Scientist: The target is a DUF4440 domain-containing protein from Halioglobus sp., possibly just one domain of it. The site spans helical surface, a short stretch of strand and nearby loops, and the binder is an antibody Fv.

The target sequence is: MDQSHHKVLESQERELVSPDSRKNRSRIAELLADNFEEYGSSGKVFRKSDVLASLGSSVNYSLTDFSFRDIAKGITLVKYRSQTEGQVALRSSIWVQSEGNWRLLHHQATVVPHAT

The starting design is: VH: EVHLLESGGNLVQPGGSLRLSCAASGFTFSDYVMSWVRQAPGKGLEWVSGVSSTGNYIDYADAVKGRFTITRDNSKNTLYLQMNSLRAEDTAIYYCAKGLSTSYVFGFGSWGQGTLVTVSS VL: DIQMTQSPSSLSASVGDRVTITCQASQDINNNLAWYQQKPGKAPELRIYDASKLHTGVPSRFSGSGSGTDFTFTISSLQPEDIATYYCQQDNQYPLTFGPGTKVDIK

Colleague: Numbering runs sequentially along each chain. All structures and effects here are computed, and no experiment confirms them.

Scientist: Suppose the starting design acquires light-chain p.Asn30His. Which way does binding move?

Colleague: Probably nowhere, by prediction, so the starting design stays. Asn30, in CDR-L1, grazes target Lys23 and Asn24. Histidine packs against both and hydrogen-bonds to the Lys23 backbone, apparently without net benefit.

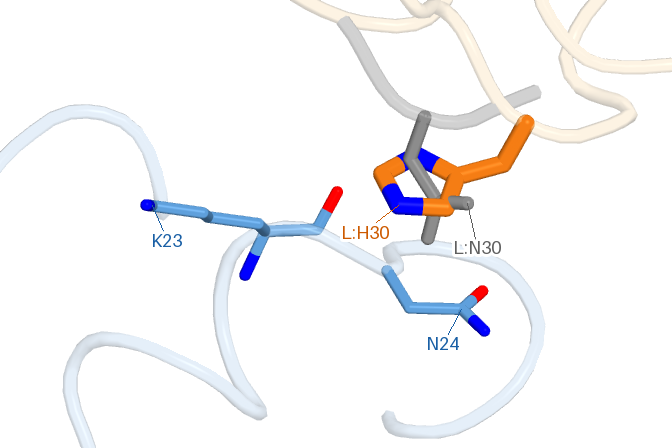
Light-chain p.Asn30His beside target Lys23 and Asn24, with the old side chain gray, the new one orange and target residues blue. Dashes in these pictures mark polar contacts in a single prediction; the discussion ignores those that don't recur across predictions.

Scientist: How does heavy-chain p.Val105Pro change binding?

Colleague: It boosts predicted binding, giving the best design so far. In CDR-H3, valine packs against target Ser49 and Leu52, and proline against Leu52 alone. With no contact added, the gain may come from proline stiffening the loop.

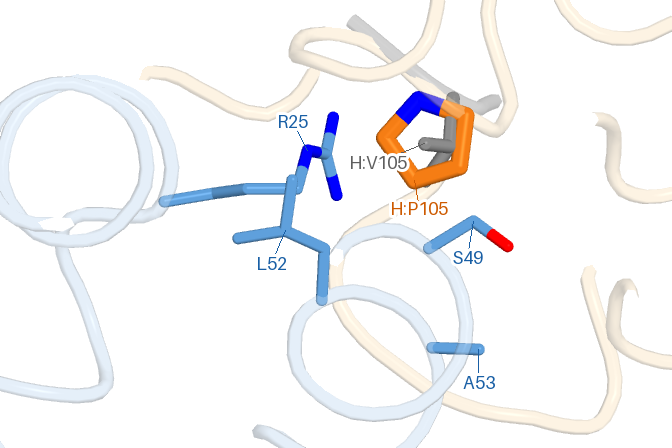
Heavy-chain p.Val105Pro with target Arg25, Ser49, Leu52 and Ala53.

Scientist: Does binding go down after heavy-chain p.Ser30Lys?

Colleague: No, it is predicted to stay level, and the mutation is dropped. This CDR-H1 serine only brushes target Arg47. Lysine puts a like charge near that arginine, while heavy-chain Phe106 gains packing on target Leu52, so the effects may cancel.

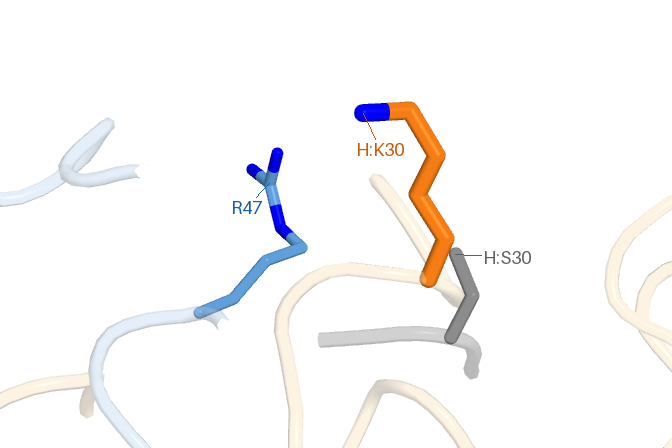
Heavy-chain p.Ser30Lys near target Arg47.

Scientist: Where do heavy-chain p.Asp31Tyr and p.Ser53Arg together push binding?

Colleague: Sharply downward in the prediction, so neither is kept. Asp31 in CDR-H1 forms a salt bridge with target Arg47, and Ser53 in CDR-H2 hydrogen-bonds to target Ser49. The variant has no reliable placement. Lost charge pairing or a crowding arginine could each be responsible.

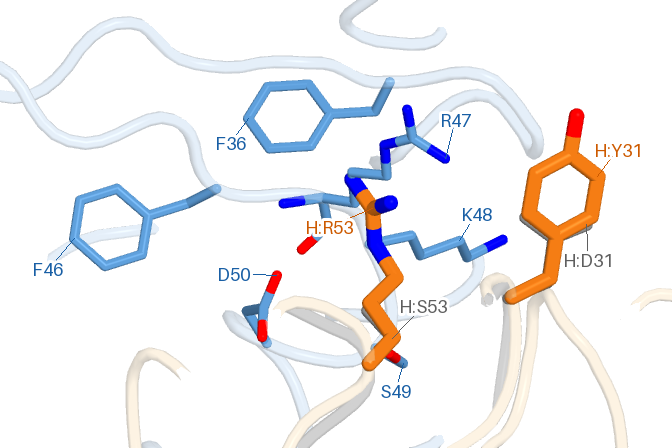
Heavy-chain p.Asp31Tyr and p.Ser53Arg laid onto the earlier design's pose, near target Arg47, Ser49 and Asp50.

Scientist: Is a design with heavy-chain p.Thr102Ile and light-chain p.Asn30His predicted to bind more strongly?

Colleague: Yes, and it becomes the best design so far. Thr102 in CDR-H3 skims target Asp34, Lys48 and Leu52, whereas isoleucine packs against Asp34 and Lys48. His30 trades asparagine's bond to the target Lys23 backbone for packing on Asn24, and light-chain Asn92 picks up a bond to that backbone. Histidine alone changes little in the starting design, which hints at isoleucine's added packing, though the backgrounds differ.

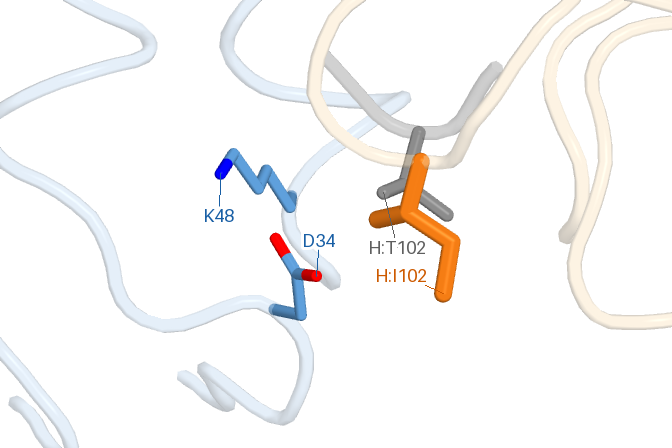
Heavy-chain p.Thr102Ile with target Asp34 and Lys48.

Scientist: If that design acquires heavy-chain p.Ser52Thr and light-chain p.Asp50Gln, which way does binding move?

Colleague: Upward, the prediction says, and both carry forward. In CDR-H2, threonine retains serine's packing on target Ser49 and Asp50 and its hydrogen bond to that aspartate. In CDR-L2, the old aspartate grazes target Arg25 and Ser26, and glutamine only Ser26. A few contacts disappear elsewhere, so the contacts don't explain the gain.

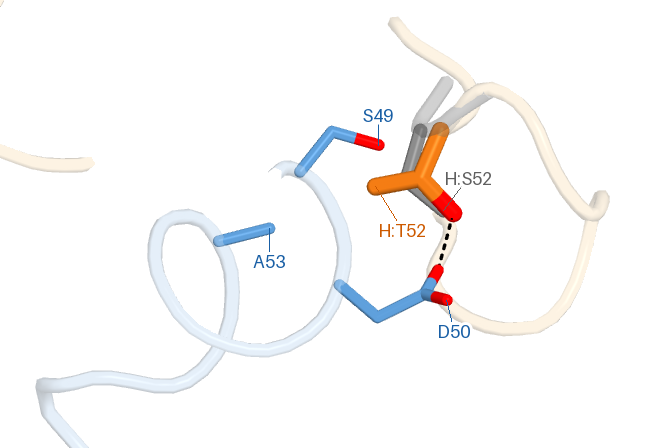
Heavy-chain p.Ser52Thr with target Ser49, Asp50 and Ala53.

Scientist: What does heavy-chain p.Ser103Val do to binding?

Colleague: It erodes predicted binding severely and is discarded. This CDR-H3 serine hydrogen-bonds to target Asp34 and Lys48. Valine has no hydroxyl to offer those charged groups, which may be why the variant finds no dependable pose.

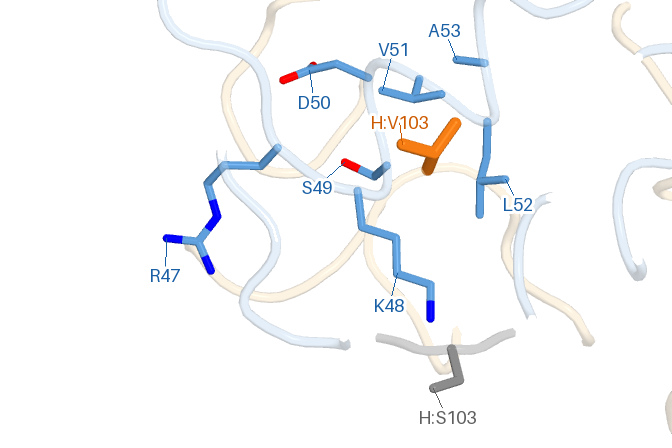
Heavy-chain p.Ser103Val laid onto the earlier design's pose, near target Lys48, Ser49 and Leu52.

Scientist: Does binding fall with heavy-chain p.Val33Gly?

Colleague: Yes, predicted binding falls steeply, so valine stays. It sits in CDR-H1 and hardly touches target Ser49, while glycine makes no lasting contact. That is little to lose, so perhaps valine supports the neighboring loops.

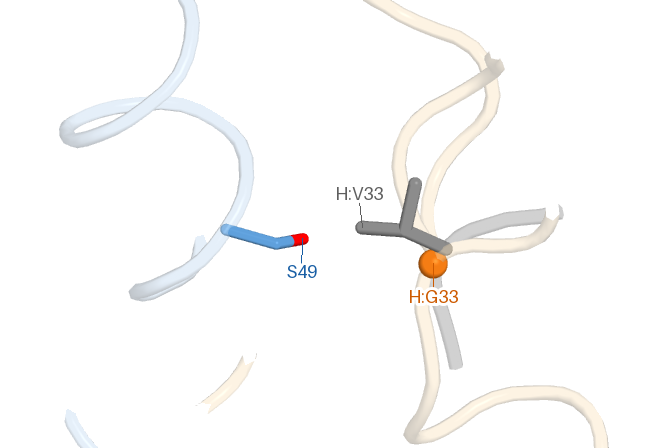
Heavy-chain p.Val33Gly near target Ser49.

Scientist: In which direction does heavy-chain p.Tyr57Asp push binding?

Colleague: Far downward, as modelled, so tyrosine remains. This CDR-H2 residue packs against target Ala53 and Ser54, whereas aspartate just grazes Ser54. The mutation probably costs a broad packing surface, and its negative charge may sit poorly near target Asp50.

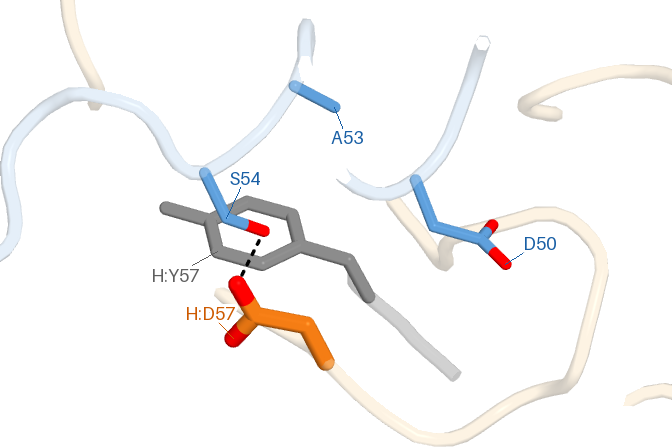
Heavy-chain p.Tyr57Asp with target Asp50, Ala53 and Ser54.

Scientist: Is the light-chain p.Asn32Ser design predicted to bind more strongly?

Colleague: Yes, it appears to, and is now the best design so far. The CDR-L1 asparagine brushes target Asn24, Arg25 and Ser26, and serine only Ser26. A smaller side chain may fit more easily, but no new contact accounts for the gain.

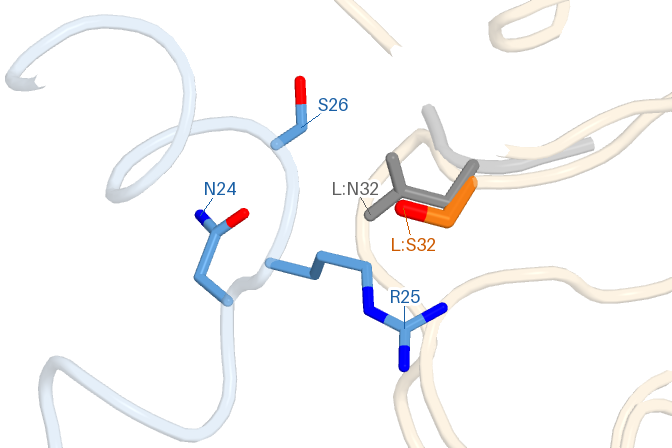
Light-chain p.Asn32Ser with target Asn24, Arg25 and Ser26.

Scientist: Suppose it then acquires light-chain p.Tyr94Trp. Where does binding go?

Colleague: Predicted binding stays flat, so tyrosine is retained. Either ring packs from CDR-L3 against target Ala53, and such a small partner may offer little to a larger ring. Meanwhile, CDR-H3 gains contact with target Lys48 and loses packing on Ser49.

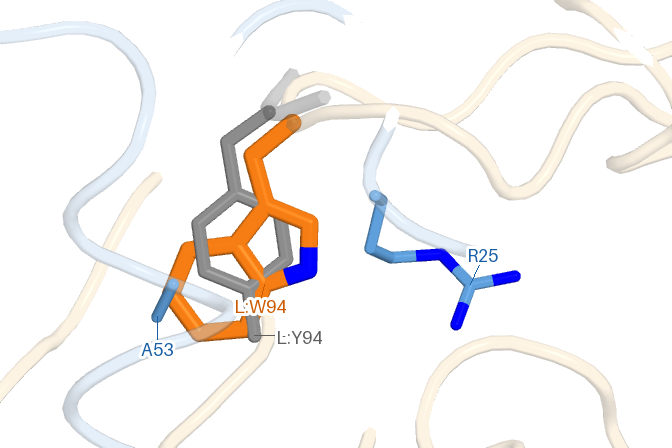
Light-chain p.Tyr94Trp with target Arg25 and Ala53.

Scientist: How do heavy-chain p.Ile102Ala and p.Gly107Ala, with light-chain p.Asn31Lys, change binding?

Colleague: They boost predicted binding, and all three join the best design so far. Ala102 packs on target Asp34 as isoleucine does, so bulk there seems dispensable. Neither residue at CDR-H3 position 107 holds a target contact. In CDR-L1, lysine gives up asparagine's hydrogen bond to target Ser26, while heavy-chain Ser103 regains its bond to target Lys48. That bond may help, but no single mutation can take the credit.

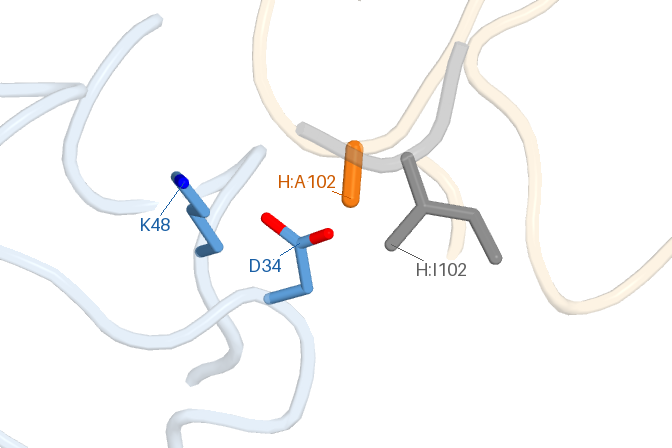
Heavy-chain p.Ile102Ala with target Asp34 and Lys48.

Scientist: Does binding drop after heavy-chain p.Thr52Arg and p.Asn56Lys?

Colleague: Yes, the predicted drop is large, and both are discarded. These CDR-H2 residues each hydrogen-bond to target Asp50. Thr52 also packs on target Ser49, while Asn56 packs on Phe46 and bonds to the Val45 backbone. The variant cannot be placed with confidence. Positive charges might seem to suit an aspartate, but long side chains probably disrupt this close network.

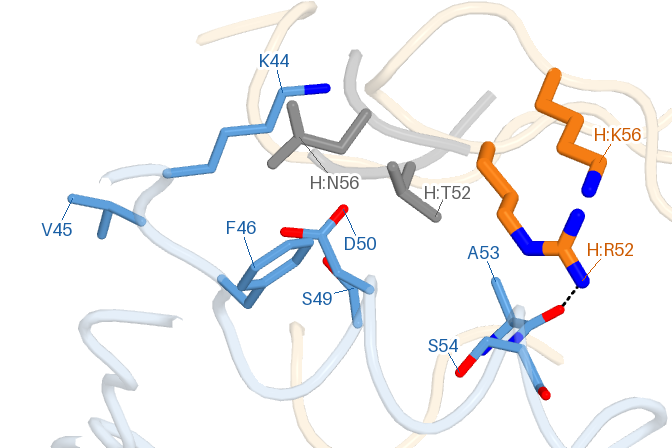
Heavy-chain p.Thr52Arg and p.Asn56Lys near target Val45, Phe46, Ser49 and Asp50.

Scientist: Which way do heavy-chain p.Pro105Leu and light-chain p.Tyr94Phe push binding?

Colleague: Steeply downward by prediction, so neither carries forward. Pro105 here packs on target Ser49 and Leu52, and Tyr94 on Ala53, but the variant has no trustworthy pose. Leucine may loosen or crowd the loop, or the tyrosine hydroxyl may matter, although tryptophan manages without it. The two effects can't be separated.

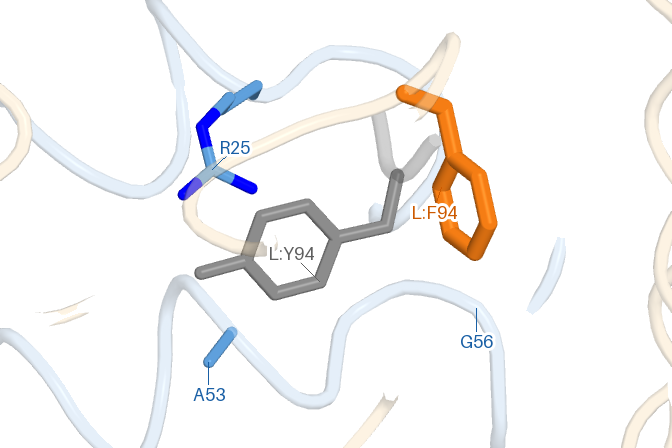
Light-chain p.Tyr94Phe with target Arg25, Ala53 and Gly56.

Scientist: Is the heavy-chain p.Tyr104Glu design predicted to bind more strongly?

Colleague: No, it appears comparable and is not adopted. Neither side chain at this CDR-H3 position keeps steady contact with the target, which probably explains the tolerance.

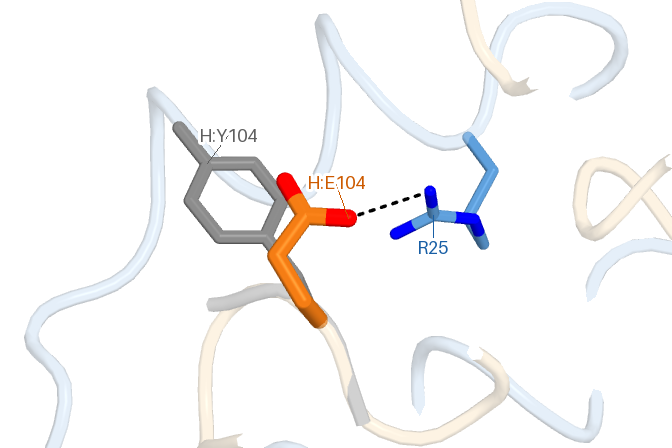
Heavy-chain p.Tyr104Glu with target Arg25.

Scientist: Which design is best overall?

Colleague: The one with heavy-chain p.Ser52Thr, p.Thr102Ala, p.Val105Pro and p.Gly107Ala, plus light-chain p.Asn30His, p.Asn31Lys, p.Asn32Ser and p.Asp50Gln. It is predicted to bind far better than the start, with a confidently modelled interface.

Its sequence is: VH: EVHLLESGGNLVQPGGSLRLSCAASGFTFSDYVMSWVRQAPGKGLEWVSGVTSTGNYIDYADAVKGRFTITRDNSKNTLYLQMNSLRAEDTAIYYCAKGLSASYPFAFGSWGQGTLVTVSS VL: DIQMTQSPSSLSASVGDRVTITCQASQDIHKSLAWYQQKPGKAPELRIYQASKLHTGVPSRFSGSGSGTDFTFTISSLQPEDIATYYCQQDNQYPLTFGPGTKVDIK

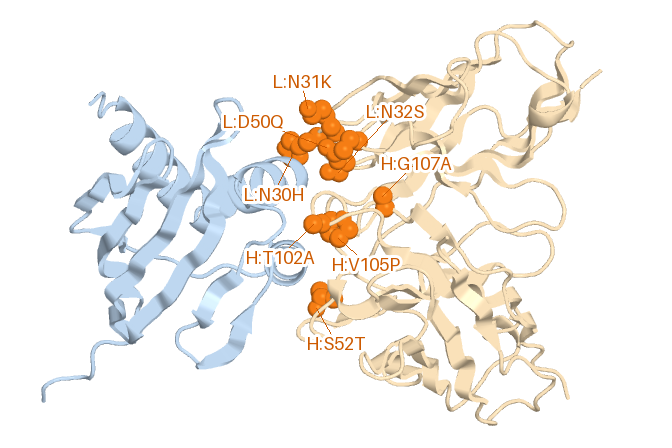
The whole final complex, with the target pale blue, the binder pale orange and side chains that differ from the start as orange spheres.

Scientist: So what does this target want from a binder?

Colleague: The predictions favor compact polar side chains at heavy-chain positions 52, 53, 54 and 56, bonding to target Ser49 and Asp50. They also favor heavy-chain Asp31 opposite target Arg47, and the Ser103 hydroxyl between target Asp34 and Lys48. Packing comes from heavy-chain Tyr57, Pro105 and Phe106 and a light-chain tyrosine or tryptophan at 94, around target Phe46, Leu52 and Ala53. Light-chain Asp91 and Asn92 hold target Arg25, Gln50 bonds to target Ser26, and a small serine is preferred at light-chain 32.

Heavy-chain positions 30 and 104 look tolerant. The predictions disfavor long basic side chains in CDR-H2, though these appear only in paired mutations, and they argue against glycine at heavy-chain 33, aspartate at 57 and valine at 103.